Researcher: Our starting design is an 89-residue minibinder against an ASCH domain-containing protein. How does it sit on its target?
Target: MKTLKFKPYFFEPLRSRKKMSTIRKSDKGLKKGDLVECWFEGTGFCLLRVVRRVEQVKFKDLKHNHAWFEGYRHVDLLKHELKSIYPDICGDTVLFQIIFERPTLPLQPFKIK
Starting binder: GLSLEELARRMREYQEAAEEELARLFEDFMREQRMLEQEMRRRGNLSPRQQRRLMRRFQRRARLMQREARRLMRVHEEFMRLVRERMRQ

Computed backbone of the complex, before any changes:
Amino acid sequence: MKTLKFKPYFFEPLRSRKKMSTIRKSDKGLKKGDLVECWFEGTGFCLLRVVRRVEQVKFKDLKHNHAWFEGYRHVDLLKHELKSIYPDICGDTVLFQIIFERPTLPLQPFKIK
Amino acid sequence: GLSLEELARRMREYQEAAEEELARLFEDFMREQRMLEQEMRRRGNLSPRQQRRLMRRFQRRARLMQREARRLMRVHEEFMRLVRERMRQ
């Protein structure tokens, strides 16, 4: 089972599904359908999620829809956070948005907006 | 028997309830961790023996919370097992 690590302050946004993605500098070897442990650093707690898709995007090309998946109302808040995490980030930096959802049974398709 | 669609709905509802309970455990864990950190700062230079005692108390409580949290997350796997068993029938 593959693992994504998060700071503890992301627990509630991830649990409540306000945050439905993470943005990383690599795709972490993840693809659609992979089961992932969202591991909260230093706590021993995790949440289970399934990768819905992985999208490549440059930092300068981040839009409000990317921010929405991350739980932000405005892309400027997302960009501010990313600069804090990756101090050397620039407009041409290639990023990967890993979008995930709660595990579901693959029995019938559900339409999700 | 329940339909597969209804089992999926019940699984989602159970997961949501389990994750809400997990949130309460997580809040307790973070509160305990903050209290430990505050105690260590407030008292200044605790002896190594005092630090180990506070750390061991926290770790014992944390392991209990973490074990319960892991039990809650295993519920998903148990539900999937039951659905697979029914699909074979």

Modeller: Two binder helices carry the contact. Helix 1 runs L22, L25, F26 and F29 along a greasy patch around target F11 and F45, while binder E19 faces target R49 and R102. Helix 2 sets Q66 against target T43 and F45, M73 and H76 against L48, and M80 and V83 against L105. All of this, the poses and the binding effects alike, comes from computation; nobody has measured any of it.

Researcher: The first variant combines A8P, E19Y and V83L. Binder A8 and V83 both rest on target L105. E19 sits against R15 and L47 and forms salt bridges with R49 and R102. Does the set cost us anything in binding?

Modeller: Yes, a large predicted loss. The model finds no placement it trusts, so there are no new contacts to read. Tyrosine has no negative charge to offer the two arginines, which is a likely part of the problem, but the three changes can't be separated. The starting design remains the running best.

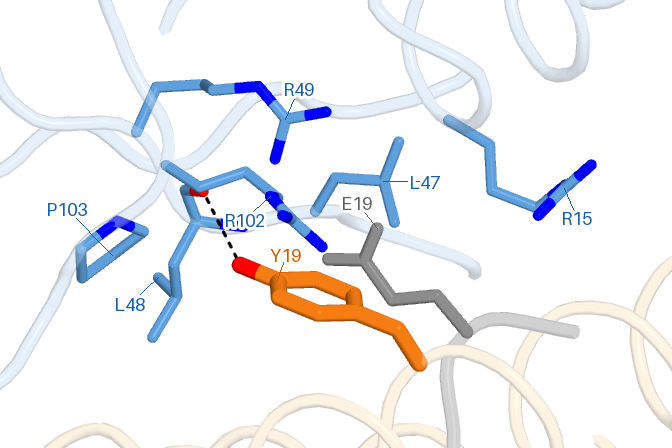
Binder E19Y near target R15, L47, L48, R49, R102 and P103, with the old side chain in gray, the new one in orange and the target's residues in blue. In every panel, a dashed line is a polar contact in that particular model; a bond that most other predictions lack is treated as absent in the text.

Researcher: Next, L4Q, L22V and F26L. L4 only grazes target L107, L22 fits against F11 and F45, and F26 reaches P8, F11, T43 and F45. Claim: this variant and the running best bind about equally. True or false?

Modeller: False; the variant is predicted to bind far worse. Its interface can't be placed reliably. L22V and F26L both shrink side chains in the greasy patch, so lost hydrophobic contact is a reasonable inference, with no way to say which change matters most.

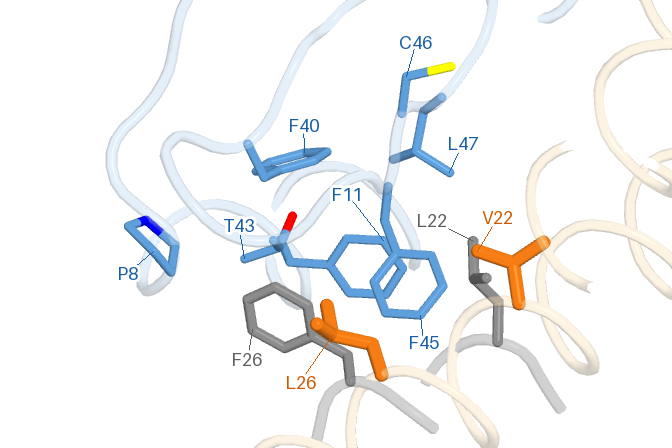
Binder L22V and F26L beside target P8, F11, F40, T43, F45, C46 and L47.

Researcher: Now E20Q with M30E. E20 has a marginal contact with target R15, and M30 covers P8. Classify the effect on binding.

Modeller: Decreased, and strongly, by prediction. Again no dependable pose emerges. M30E puts a charge where a greasy side chain met a proline, which probably hurts, though E20Q also gives up a negative charge near an arginine.

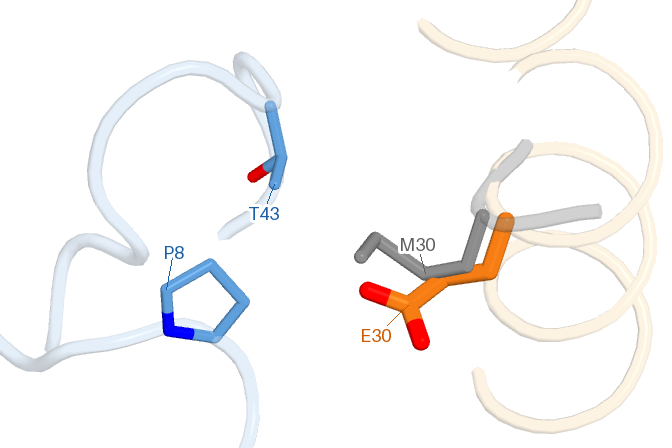
Binder M30E with target P8 and T43.

Researcher: L7F plus M30L, then. L7 just brushes target L105, and M30 still covers P8. How would the pair change the interaction?

Modeller: It is expected to weaken it, though less drastically than a collapse. F7 now makes fuller contact with L105, but L30 has no lasting contact with the target. The loss at P8 may outweigh the gain at L105; that is an inference, since the two changes came together.

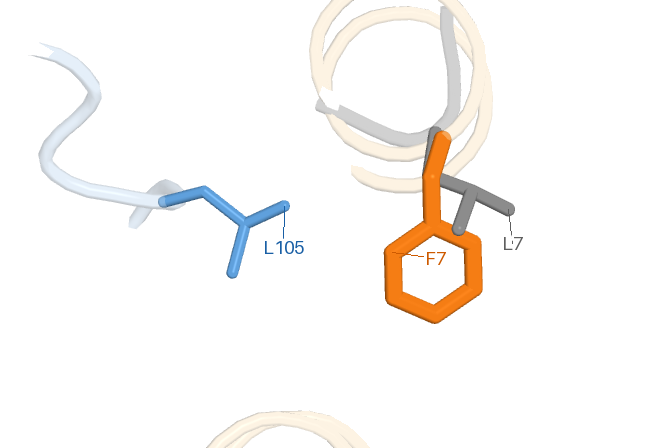
Binder L7F against target L105.

Researcher: The next variant is L22Y with Q66S. L22 fills space by target F11 and F45. Q66 hydrogen-bonds through its side chain to the backbone of T43 and also lies on F45. Does this cost us binding?

Modeller: Yes, heavily, according to the prediction. The pose is too uncertain to show what either new residue does. Serine is shorter than glutamine and may not reach T43, while tyrosine brings bulk and a hydroxyl to a greasy spot. Either could be responsible.

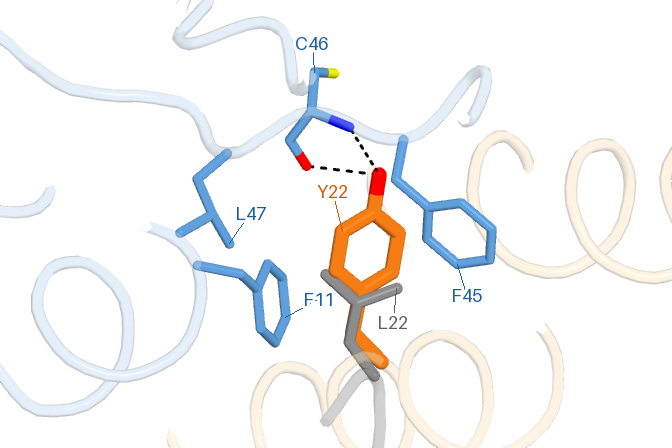
Binder L22Y near target F11, F45, C46 and L47.

Researcher: E5D and F26K. E5 has only a slight contact with target Q108; F26 is the phenylalanine touching P8, F11, T43 and F45. True or false: variant and running best bind about equally?

Modeller: False; the variant is predicted to bind much worse, with no trustworthy interface. Lysine swaps an aromatic ring for a positive charge among greasy neighbors, the likelier culprit, although E5D was never tested apart from it.

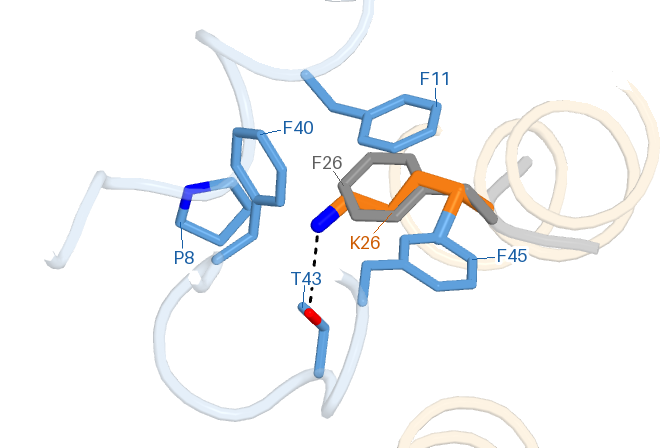
Binder F26K among target P8, F11, F40, T43 and F45.

Researcher: A8G and L25S. A8 touches target L105 and L25 touches F45. Increased, decreased or unchanged?

Modeller: Decreased, by a large predicted margin, and the contacts can't be resolved. L25S replaces a greasy side chain facing F45 with a small polar one, a plausible cause. Glycine can also loosen a helix, so A8G isn't cleared.

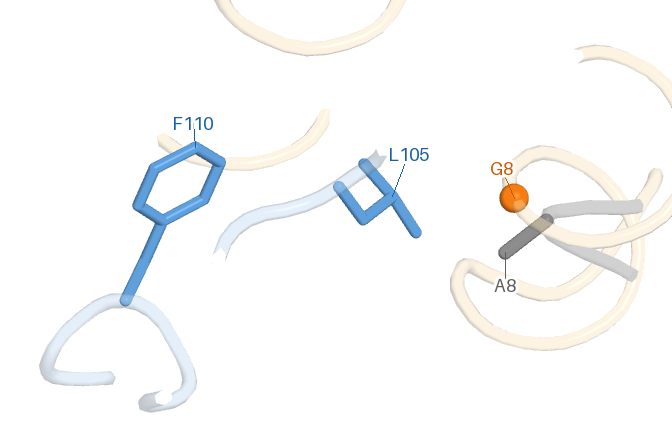
Binder A8G near target L105 and F110.

Researcher: A23G with M73L. A23 sits against target R15, and M73 against L48. How would these change the interaction?

Modeller: They are predicted to strengthen it, so both carry forward into a new running best. G23 keeps only light contact with F11 and R15, and L73 stays on L48. Elsewhere, M87 picks up F110 while L22 loses its firm hold on F11 and F45. Leucine suits a leucine neighbor, but so did methionine; the contacts don't really explain the gain.

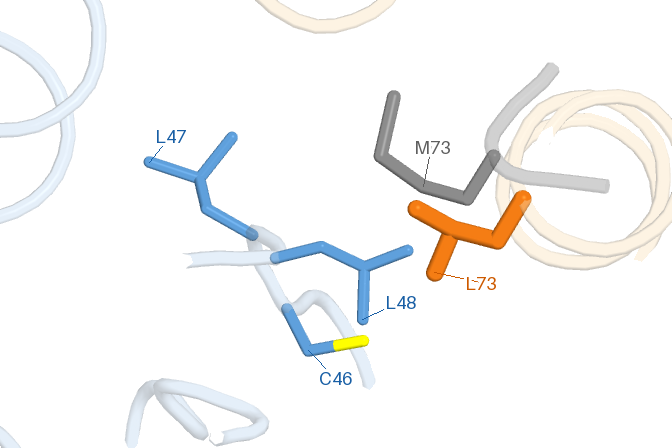
Binder M73L facing target C46, L47 and L48.

Researcher: On that background, R84N and M87I. R84 barely reaches target F110, and M87 lies on it. Does the pair cost us anything?

Modeller: No cost; predicted binding holds. N84 now sits on F110, I87 shifts to P106, M80 gains L35 and V83 gains P106. One greasy residue replaces another at 87, so a level result is reasonable. The running best is unchanged.

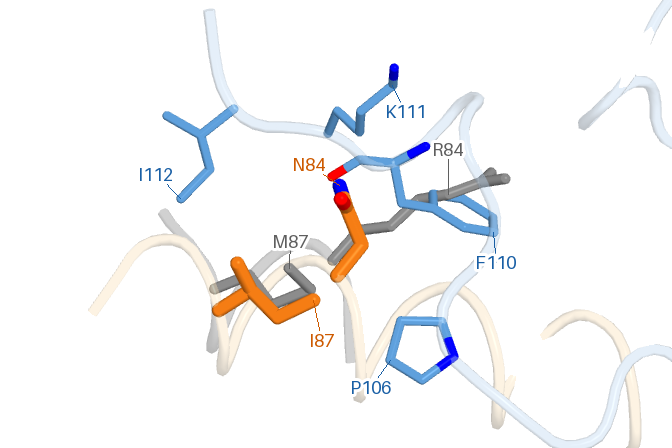
Binder R84N and M87I near target P106, F110, K111 and I112.

Researcher: M11F and E77M. M11 has loose contact with target P103, T104 and L105; E77 barely meets M1. Claim: the variant and the running best bind about equally. True or false?

Modeller: True, as far as the prediction goes. Binder F11 presses more fully on the same three residues, M77 reaches M1 and L48, and M87 gains P106. Why these added contacts bring no gain isn't clear from the model. Neither change is kept.

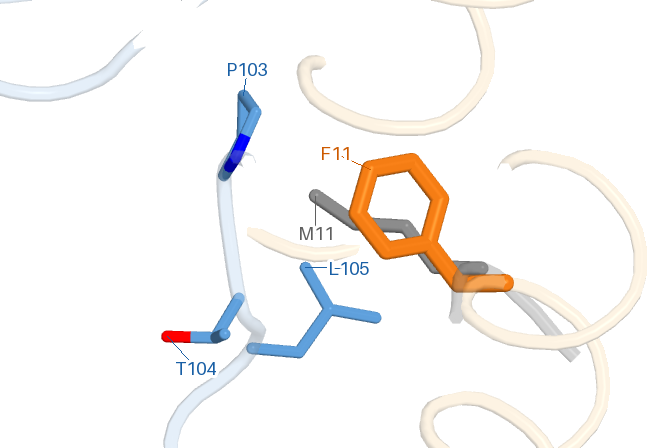
Binder M11F with target P103, T104 and L105.

Researcher: E19R and G23M. E19 now touches target L47 and R102, with salt bridges to R49 and R102; G23 only skims F11 and R15. Classify the effect.

Modeller: Decreased, severely, in the prediction, and no pose can be relied on. Arginine at 19 would face the target's own arginines, so like charges probably repel. G23M also adds bulk, and its share is unknown.

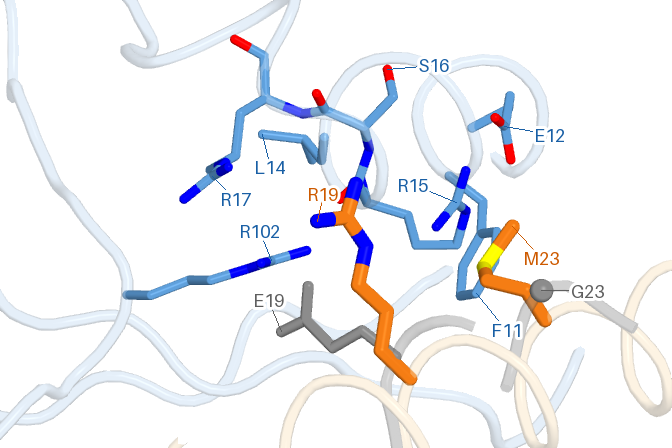
Binder E19R and G23M, laid onto the earlier design's pose, near target F11, E12, L14, R15, S16, R17 and R102.

Researcher: E19S and Q66G. E19 holds the contacts just described. Q66 keeps its side-chain hydrogen bond to the T43 backbone and lies on target G44 and F45. How would this change the interaction?

Modeller: It is expected to weaken it greatly, and the modelled interface is no longer dependable. Serine removes the charge, and glycine has no side chain to make the T43 bond. Both losses probably count, but they can't be weighed separately.

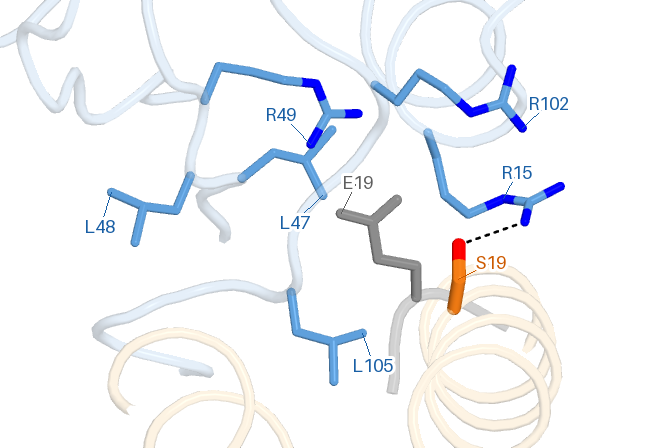
Binder E19S near target R15, L47, L48, R49, R102 and L105.

Researcher: R12E, E77M and R84N. R12 has a faint contact with target T104, E77 with M1, and R84 with F110. Does the trio cost us binding?

Modeller: No; it is predicted to gain binding, and all three changes join the running best. E12 still only skims T104, M77 settles on M1 and L48, and N84 has no lasting contact. M80 gains L35, M87 trades F110 for P106, and Q66 loses F45. The greasy M77 contact may help, yet E77M was level beside M11F, so the credit stays shared.

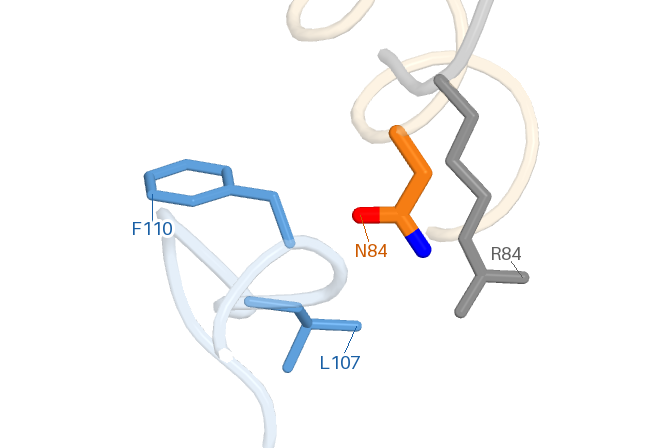
Binder R84N near target L107 and F110.

Researcher: L22G and Q66K. L22 lightly touches target F11, F45, C46 and L47; Q66 bonds to the T43 backbone and rests on T43. True or false: about equal to the running best?

Modeller: False; the variant is predicted to be far worse, without a credible pose. Glycine leaves nothing to fill the greasy patch, a likely factor. Lysine also replaces the neutral amide of glutamine with a charge.

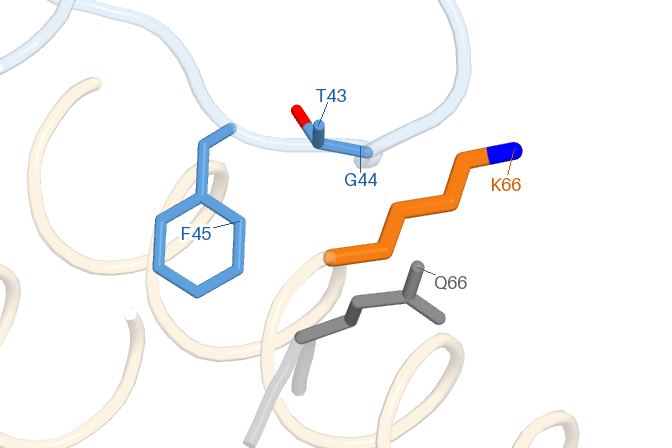
Binder Q66K, laid onto the earlier design's pose, near target T43, G44 and F45.

Researcher: L4E and A8L, both starting from residues that sit on target L105. Increased, decreased or unchanged?

Modeller: Unchanged, by prediction. Neither E4 nor L8 keeps a stable contact with the target. The contacts don't explain why losing both costs nothing; perhaps this end of helix 1 contributes little. The running best stays as it was.

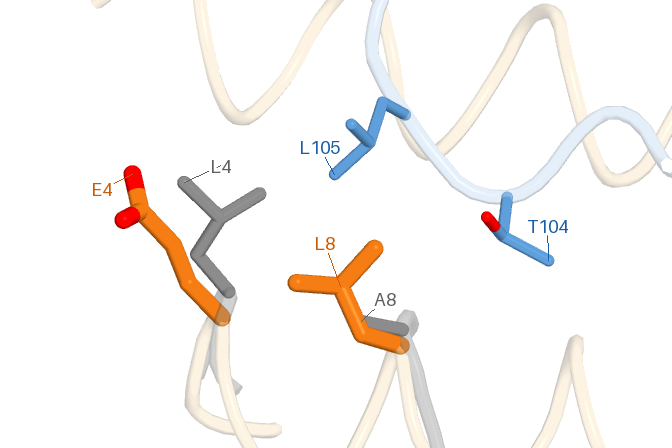
Binder L4E and A8L near target T104 and L105.

Researcher: A8V, E19M and A69Y. A8 rests on target L105, E19 touches L47 and R102 with a salt bridge to R49, and A69 lies on F45. How would the set change the interaction?

Modeller: It would weaken it sharply, the prediction says, leaving no interface to interpret with confidence. Methionine can cover L47 but can't pair with R49, so lost charge is a sensible suspect. Tyrosine is also much larger than alanine, and the set can't be untangled.

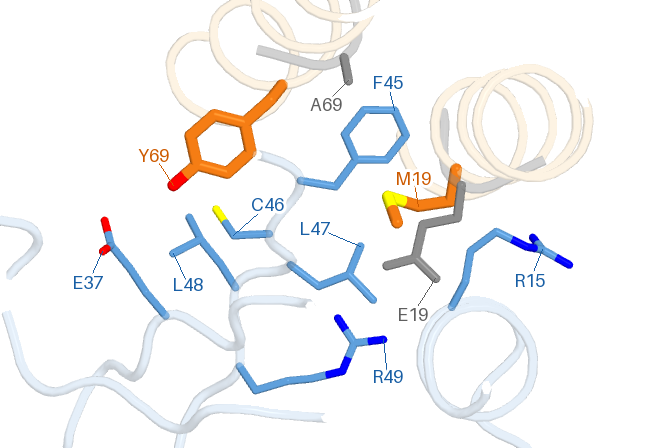
Binder E19M and A69Y near target R15, E37, F45, C46, L47, L48 and R49.

Researcher: F29M and H76I. F29 touches target T43 and F45; H76 touches L48. Does either change cost us anything?

Modeller: Not as a pair: they are predicted to gain binding, and both are carried forward. M29 and I76 keep the same partners. Q15 gains P103, Q66 regains F45, and the E19 backbone forms a hydrogen bond to target R15. Isoleucine is greasier than histidine and suits L48 better, a possible reason, but F29M may contribute too.

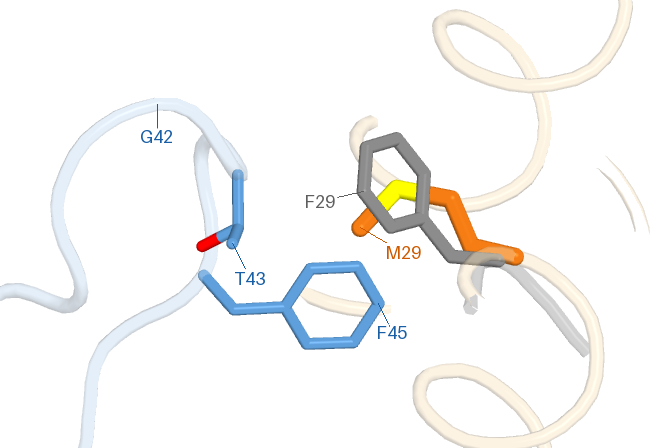
Binder F29M near target G42, T43 and F45.

Researcher: M11F again, this time with R88L. M11 touches target P103, T104 and F110; R88 has no stable contact. Claim: variant and running best bind about equally. True or false?

Modeller: False; the variant is predicted to bind worse. Binder F11 keeps P103 and T104 but loses F110. E12 lets go of T104, Q15 of P103, and V83 swaps P106 for L105. The larger ring may disturb its neighbors here, though M11F was level in an earlier background and R88L could share the blame.

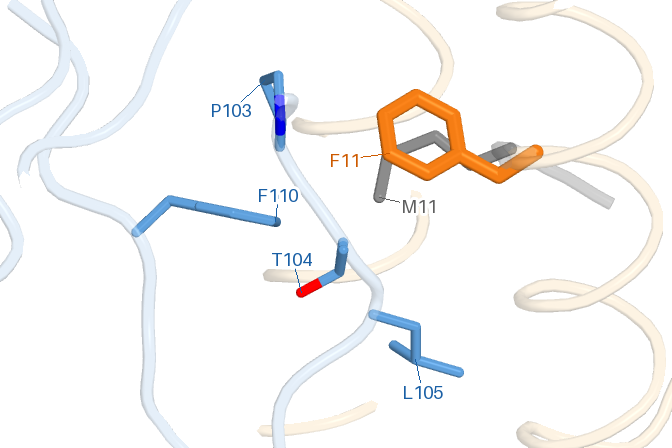
Binder M11F near target P103, T104, L105 and F110.

Researcher: Which design stands at the end?

Modeller: The one carrying A23G, M73L, R12E, E77M, R84N, F29M and H76I, predicted to be far better than the start.
Final design: GLSLEELARRMEEYQEAAEEELGRLFEDMMREQRMLEQEMRRRGNLSPRQQRRLMRRFQRRARLMQREARRLLRVIMEFMRLVNERMRQ

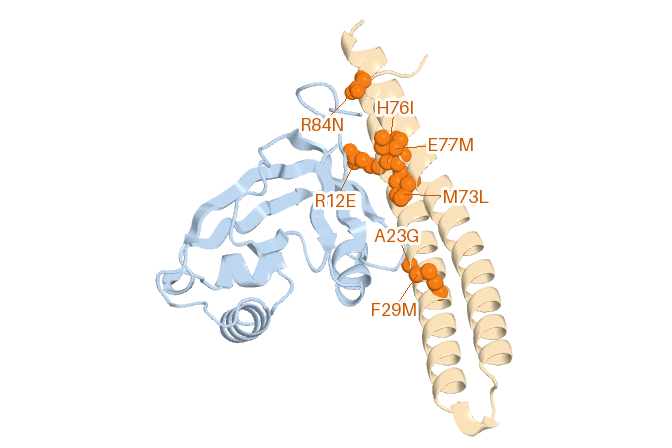
The whole final complex, with the target in pale blue, the binder in pale orange and the side chains that differ from the start as orange spheres.

Researcher: So what does this target want from a binder?

Modeller: The predictions favor four things. First, fill the patch around target F11 and F45 with greasy side chains: L22, L25 and F26. Every change tried there, whether smaller, polar or charged, belonged to a variant that lost heavily.

Second, keep an acid at 19 for target R49 and R102. Tyrosine, arginine, serine and methionine all appeared in large losses. In the final model, E16 also pairs with R102 and E20 with R15.

Third, keep glutamine at 66, whose side chain bonds to the T43 backbone. Serine, glycine and lysine all came with large losses.

Fourth, line target L48 with greasy residues from helix 2: L73, I76 and M77. These arrived in improving sets, so their individual worth is unproven. Nearby, M80, V83 and M87 cover the stretch from P103 to P109 and F110, and N84 bonds to the F110 backbone.

Avoid positive charge facing the target's arginines, and polar or charged groups in the greasy patch. Leave M11 alone, since phenylalanine was level once and worse once. Position 8 is unsettled: proline, glycine and valine sat in losing sets, leucine in a level one. Most changes were tested in company, so these are leanings rather than proofs.